Q: How can a small helical protein grip a surface where exposed nonpolar side chains lie among acids and bases? It has to cover the greasy patches without burying a charge that has no partner. The target is a tetratricopeptide TPR_1 repeat-containing protein from Cyanophyceae.

Target sequence: MIWRHRLRRIPPDTFAFEVTAYDQALAIKPDKHEAWYNRGNALRNLGKYAEALTSYDQAIAIKPDKHEAWNNRGLALAYLKKYHDAIASYDQALLIQPQDNCAYYNKACCYGLLGDVDLAIENLRQVIKHNSEECREMLKTDSDFDGIRSDMRFHALIMGNS

Starting minibinder, 89 residues: MTEEERKTEERIADLYELAGLLMREAKKYKGLEEAKQAFIRRIESILKNAKNKKELARLLKEAAEEFKRLIAEQREREARAGIPPFDVQ

The predicted pose of the binder on its target:
């Protein structure tokens, strides 16, 4: 939307301000994994996905069991269209937190973009176990699944018959 | 470096991280767009201009308390909108 685009032009420096704040914290104490993680989040919002990856990797190097960092690393990789690398990162998040519905949904998005119906549905079933109504509503419009939307197994999942 | 000095440096690092987190939290709320931008620019100004650790902490606390009141009022009005779990980062 043109007016939404104009409003977003005003905020880009606010994510840069966040990065600056985290960099000041990291200059004093470079082993703050939360600051590295949040730096990555701000960089991803700026569209600087490669720099976001570097920040998430630093957070993970300090705290390898931070499943949020593994999940958001996967998001950055998915934006770079590195879907298999993203899935590997989500799998690390799930190894740490097996009930991370965000990681399951994000894996399913990657499989949807890859056209792998069976693996997309397998991961979506994990999400639907705990948040079925909300997940099904999202699936109706999420364009990541457009390439598999005509498959009967995907349609059954949306309709609640799977 | 004394134990007191080391603890003081750690508190300063925590304050810089807090400043970043306050800016992040402000951005996630819908509505209050002018107040959000003013708040974020206020935090940025505090980071550039605070002369010492006590002033940094005081100014960040004051800014956060004021904005928390605005957020609480907005959240009460928007509590029925729902926040999908899949939006969590």

A: The binder's first helix lies along the target's F17, Y22, A25 and I28, with salt bridges to E18 and K32 on either side. Its second helix adds packing around the target's T14, F17 and A21. All structures and binding effects here are computed estimates, untested by experiment.

Q: Each trial alters the running best, initially the starting binder. What does E10P+M23L+R24L do?

A: It is predicted to be very harmful, leaving no reliable bound model. In the starting first helix, M23 rests on the target's F17 and E18, R24 hydrogen-bonds to the target's N38, and E10 grazes the target's K29. Leucine cannot make that hydrogen bond and proline tends to disrupt helices, so several causes are plausible.

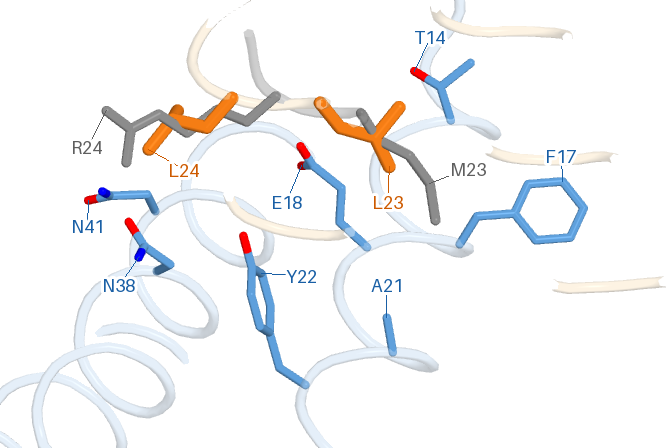
R24L and M23L near the target's F17, E18 and N38, with old side chains gray, new ones orange and target residues blue. Dashes in these pictures mark polar contacts in a single prediction; the description keeps to bonds found in a majority of the models.

Q: What about E9F+E10Q?

A: The calculation strongly disfavors it and finds no dependable placement. These first-helix glutamates only brush the target's I28 and K29, so the contacts do not explain the size of the effect.

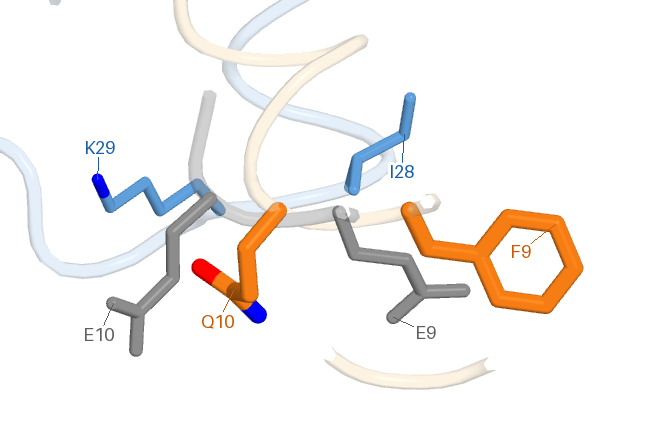
E9F and E10Q beside the target's I28 and K29.

Q: And I12Y+Y16S?

A: That is expected to hurt badly, and the binding mode becomes uncertain. Both original first-helix residues lie against the target's I28, and Y16 also covers its Q24 and A25. Serine probably offers too little nonpolar surface, though the bulkier Y12 could also be responsible.

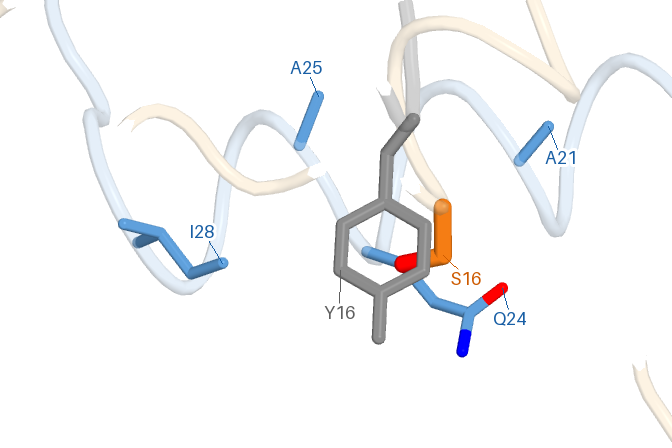
Y16S, laid onto the earlier pose, near the target's Q24, A25 and I28.

Q: How does A13P+R41L fare?

A: It is computed to be highly unfavorable, with no convincing complex. A13 sits against the target's I28, while R41, on the second helix, hardly reaches the target's F17. Proline lacks the backbone NH that a helix needs, making it the likelier cause.

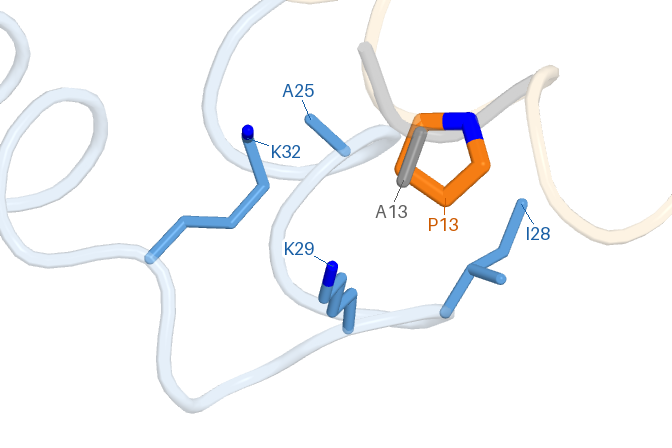
A13P among the target's A25, I28, K29 and K32.

Q: What follows from E10K+E17A?

A: The pair is predicted to be severely harmful, and no pose can be trusted. The binder's E17 forms a salt bridge with the target's K32 and a hydrogen bond to the backbone of its A35. Alanine can do neither, and K10 might be repelled by the target's K29.

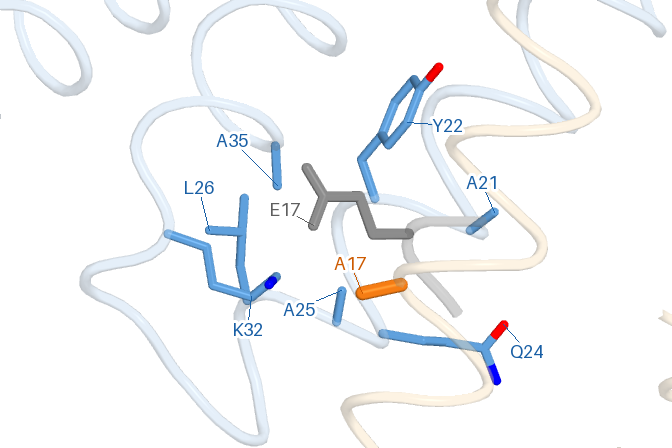
E17A, laid onto the earlier pose, near the target's K32 and A35.

Q: And Y16D+R41E?

A: It is strongly disfavored by the calculation, again without a credible pose. Aspartate replaces the ring covering the target's A25 and I28, where shedding water from a charge would presumably be costly. The charge reversal at the binder's peripheral position 41 may contribute.

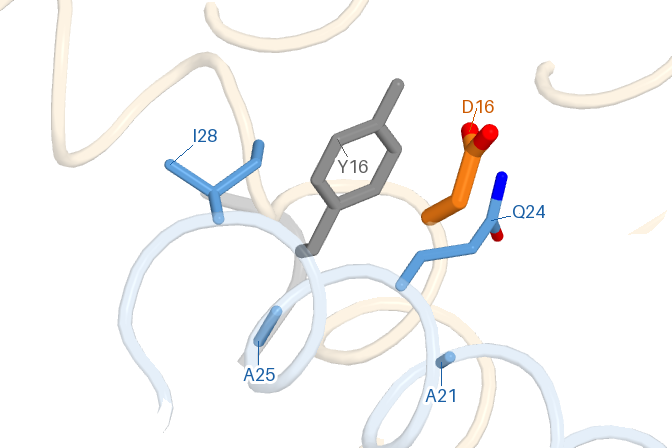
Y16D, laid onto the earlier pose, facing the target's Q24, A25 and I28.

Q: What is predicted for G20D+I40V+R41L?

A: These are expected to hurt greatly, leaving the docking unresolved. G20 lets the first helix approach closely enough for its backbone to hydrogen-bond with the target's Y22. Aspartate would add bulk and charge there, near the target's E18. Valine also shortens I40, the second helix's contact with the target's T14.

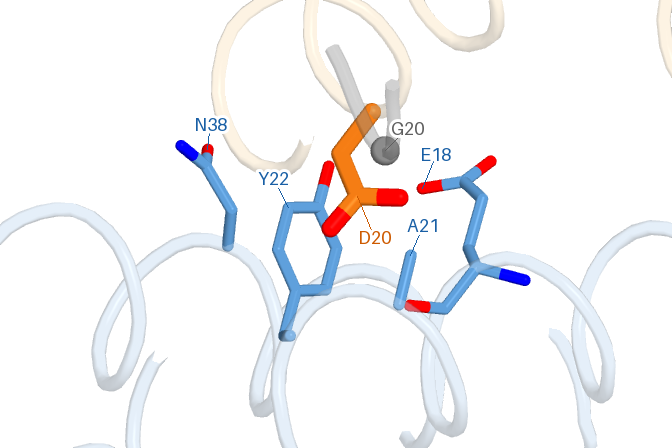
G20D, laid onto the earlier pose, near the target's E18, A21 and Y22.

Q: How about Y16H+L21N+E44R?

A: The set is computed to be very unfavorable and yields no reliable complex. Histidine is smaller and more polar than the tyrosine on the target's A25 and I28. The binder's L21 only skims the target's Y22 and N38, while its E44 leans on the target's F17 from the second helix. Their effects cannot be separated.

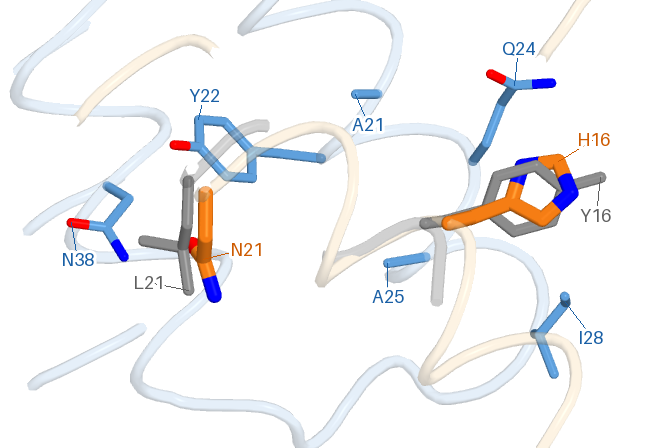
Y16H and L21N, laid onto the earlier pose, near the target's Y22, I28 and N38.

Q: And M23K+E44R?

A: The calculation disfavors it heavily, with no well-defined binding mode. Both original residues touch the target's F17. Replacing methionine's uncharged chain with lysine may put a poorly solvated charge against that ring, although R44 could also interfere.

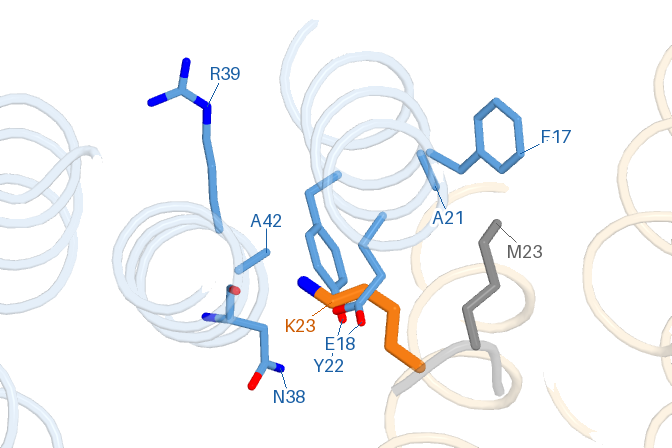
M23K, laid onto the earlier pose, near the target's F17 and E18.

Q: What does G20Y+P84N+Q89R do?

A: It is predicted to be very harmful, and the binder has no dependable placement. P84 and Q89, in the binder's tail, make no lasting target contact at this stage. That points toward tyrosine crowding the spot where glycine approaches the target's Y22.

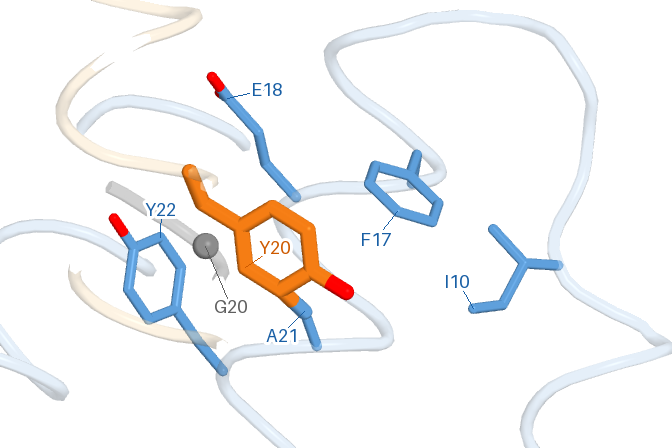
G20Y near the target's F17, E18, A21 and Y22.

Q: What about E9L+E10D?

A: This pair is computed to be strongly favorable and becomes the running best. Where the glutamates only grazed the surface, L9 now packs against the target's I28 and D10 against its K29. Farther along, the binder's E17 gains contact with the target's Y22 and a hydrogen bond to N38, and the binder's R24 forms a salt bridge with the target's E18. A compact nonpolar residue beside a short acid may seat the helix better, but neither is tested alone.

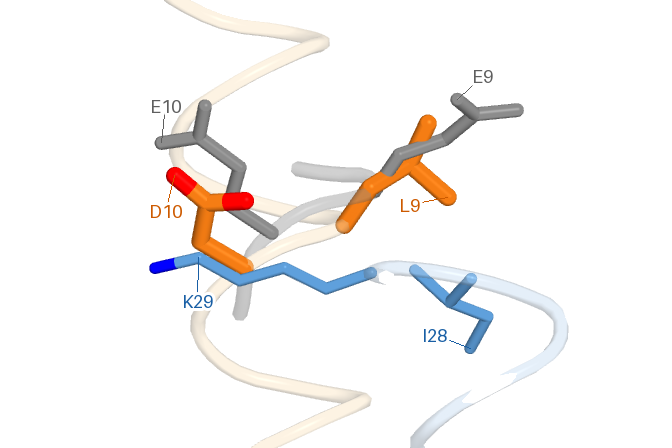
E9L and E10D beside the target's I28 and K29.

Q: On that background, what does I43M+F86Y do?

A: It is expected to help, and both substitutions are kept. I43 has no lasting target contact, whereas M43 reaches the target's F17 from the second helix, perhaps because methionine is longer and more flexible. Tail position 86 has no persistent contact before or after. The binder shifts, bringing its A13, A19 and M23 onto the target's K29, F17 and T14, respectively. Its L9, I40 and E44 lose their packing on I28, T14 and F17, so the gain may reflect the whole rearrangement.

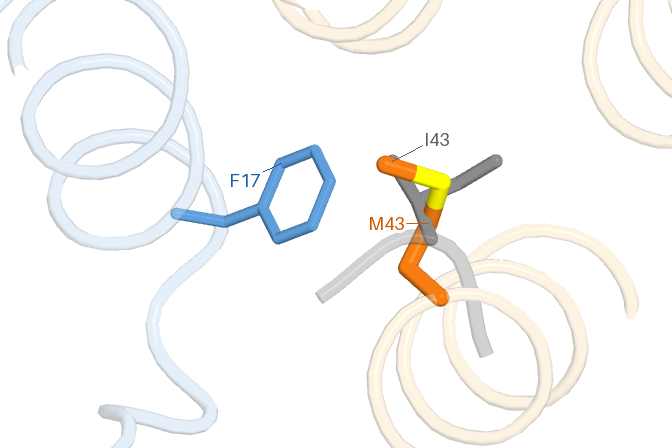
I43M beside the target's F17.

Q: And D14I+G20A+Q89N?

A: It is predicted to be harmless but no real gain, so the running best stands. I14 gives up the first helix's aspartate salt bridge to the target's K32. A20 packs against the target's E18 and Y22 in place of glycine's backbone hydrogen bond. In the tail, N89 loses the backbone hydrogen bond that Q89 now makes to the target's N45. The pose moves, and gains and losses may cancel.

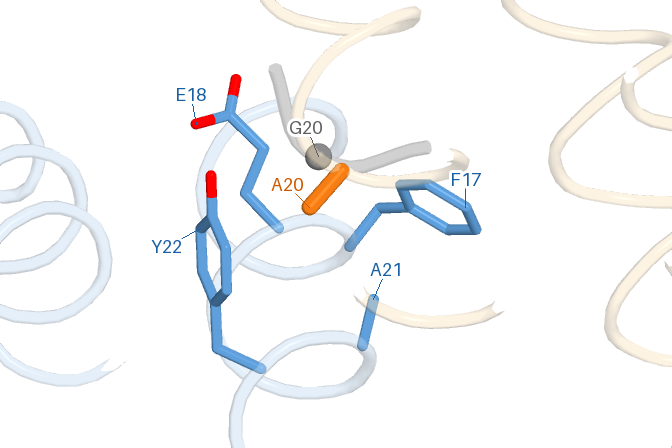
G20A near the target's F17, E18, A21 and Y22.

Q: How does M23V+F39Q fare?

A: It is expected to hurt substantially. V23 still touches the target's T14 and F17 but no longer reaches E18. On the second helix, F39 lies against the target's F17, a contact Q39 loses. The binder's G20 also loses its bond to the target's Y22. Thinner nonpolar cover around F17 is a reasonable explanation.

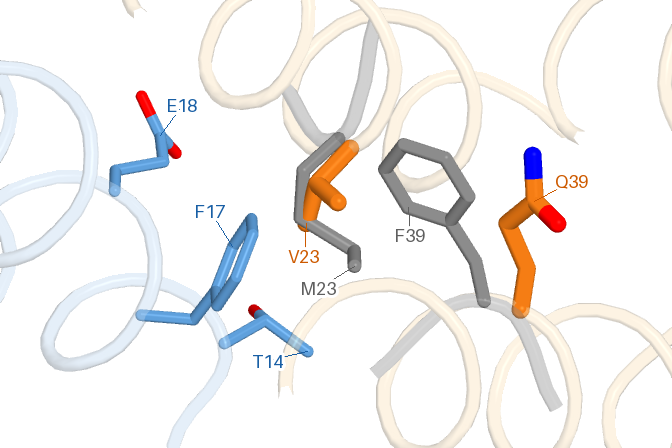
M23V and F39Q around the target's T14, F17 and E18.

Q: What about A19R+Q89L?

A: The pair is sharply disfavored by the calculation, with no trustworthy pose. The binder's A19 fits against the target's F17, where a long, charged arginine probably lacks room. Q89 bonds to the target's N45 through its backbone, which leucine retains, so the tail seems the less likely cause.

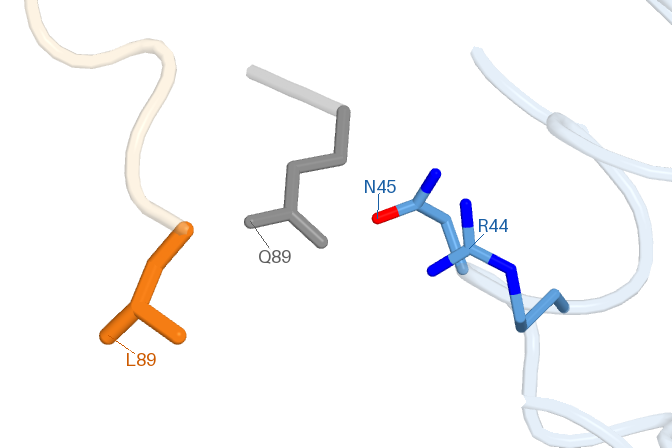
Q89L, laid onto the earlier pose, near the target's R44 and N45.

Q: And I12L+Y16E+K27R?

A: This is computed to be highly unfavorable. The binder shifts, and none of these first-helix positions keeps a stable contact. I12 and Y16 had covered the patch around the target's I28. K27 had hydrogen-bonded to the target's T14, packed on its F15 and formed a salt bridge with its E18. A charge at 16 is a likely problem, but even the conservative substitutions may matter.

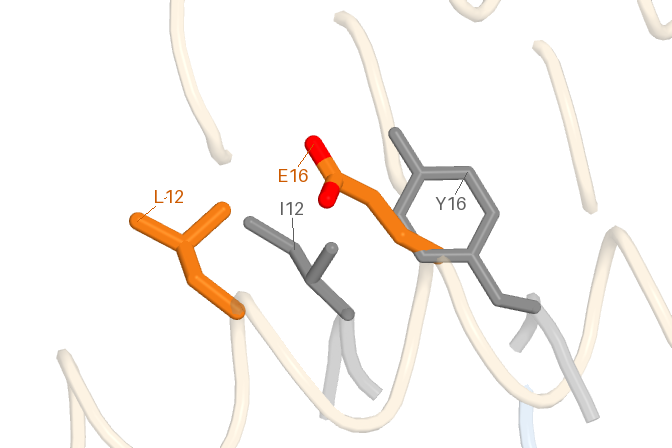
Y16E and I12L, with the old binder laid onto the new pose and no target residue close enough to draw.

Q: What does K36Q+E44D+L47K do?

A: These second-helix substitutions are predicted to be helpful and are carried forward. Q36 settles against the target's T14, which K36 only brushed. D44 drops the contact E44 had with the target's I10, and position 47 still just grazes the target's Q24. The binder's D14 gains a salt bridge to the target's K29, and its K27 gains packing on I10 and a backbone hydrogen bond to R8. Its Y16 and E17 lose contact with the target's I28 and Y22. Neutral glutamine may sit more comfortably than lysine near the target's R8, though no substitution is isolated.

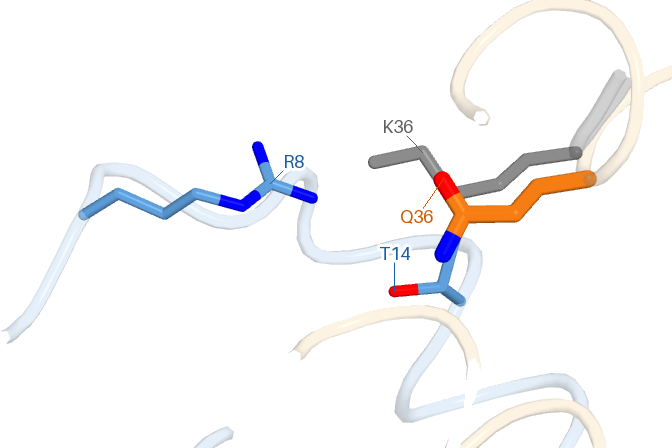
K36Q near the target's R8 and T14.

Q: And L9Y+Y16L?

A: The calculation neither favors nor disfavors it, and it is not kept. Position 9 only skims the target's I28 either way, while L16 preserves tyrosine's packing on the target's Q24 and A25. The binder's K47 gains a hydrogen bond to Q24, and its Y86 loses contact with the target's L7. Position 16 seems to need nonpolar bulk more than an aromatic ring.

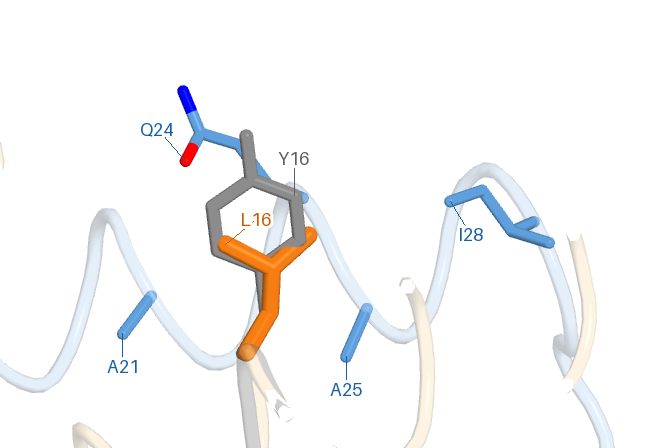
Y16L facing the target's Q24, A25 and I28.

Q: Which design comes out best overall?

A: The one carrying E9L+E10D+K36Q+I43M+E44D+L47K+F86Y. It is computed to be far more favorable than the start, with a confidently modeled interface.

Final sequence: MTEEERKTLDRIADLYELAGLLMREAKKYKGLEEAQQAFIRRMDSIKKNAKNKKELARLLKEAAEEFKRLIAEQREREARAGIPPYDVQ

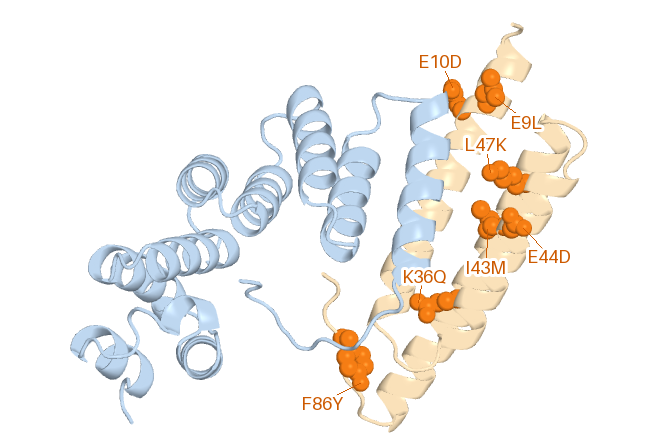
The final complex, with the target pale blue, the binder pale orange and side chains that differ from the start as orange spheres.

Q: What does this target want from a binder?

A: The predictions favor a nonpolar cradle for the target's F17, built from the binder's A19, M23, F39, I40 and M43. They also favor I12, A13 and a sizable nonpolar residue at 16 over the target's Q24, A25 and I28, with glycine or alanine at 20 beside its Y22.

Around that core, the best model places the binder's acidic D10, D14 and E17 by the target's K29 and K32. The binder's K27 pairs with the target's E18, its E33 pairs with R8, and its neutral Q36 rests on T14. The tail's P84, Y86 and D87 lie along the target's R4 to R8 stretch.

The predictions argue against proline in the first helix, small polar or charged residues at 16, bulk or charge at 19 and 20, and thinning the cover on the target's F17. Because the substitutions come in groups, each single-position preference remains an inference.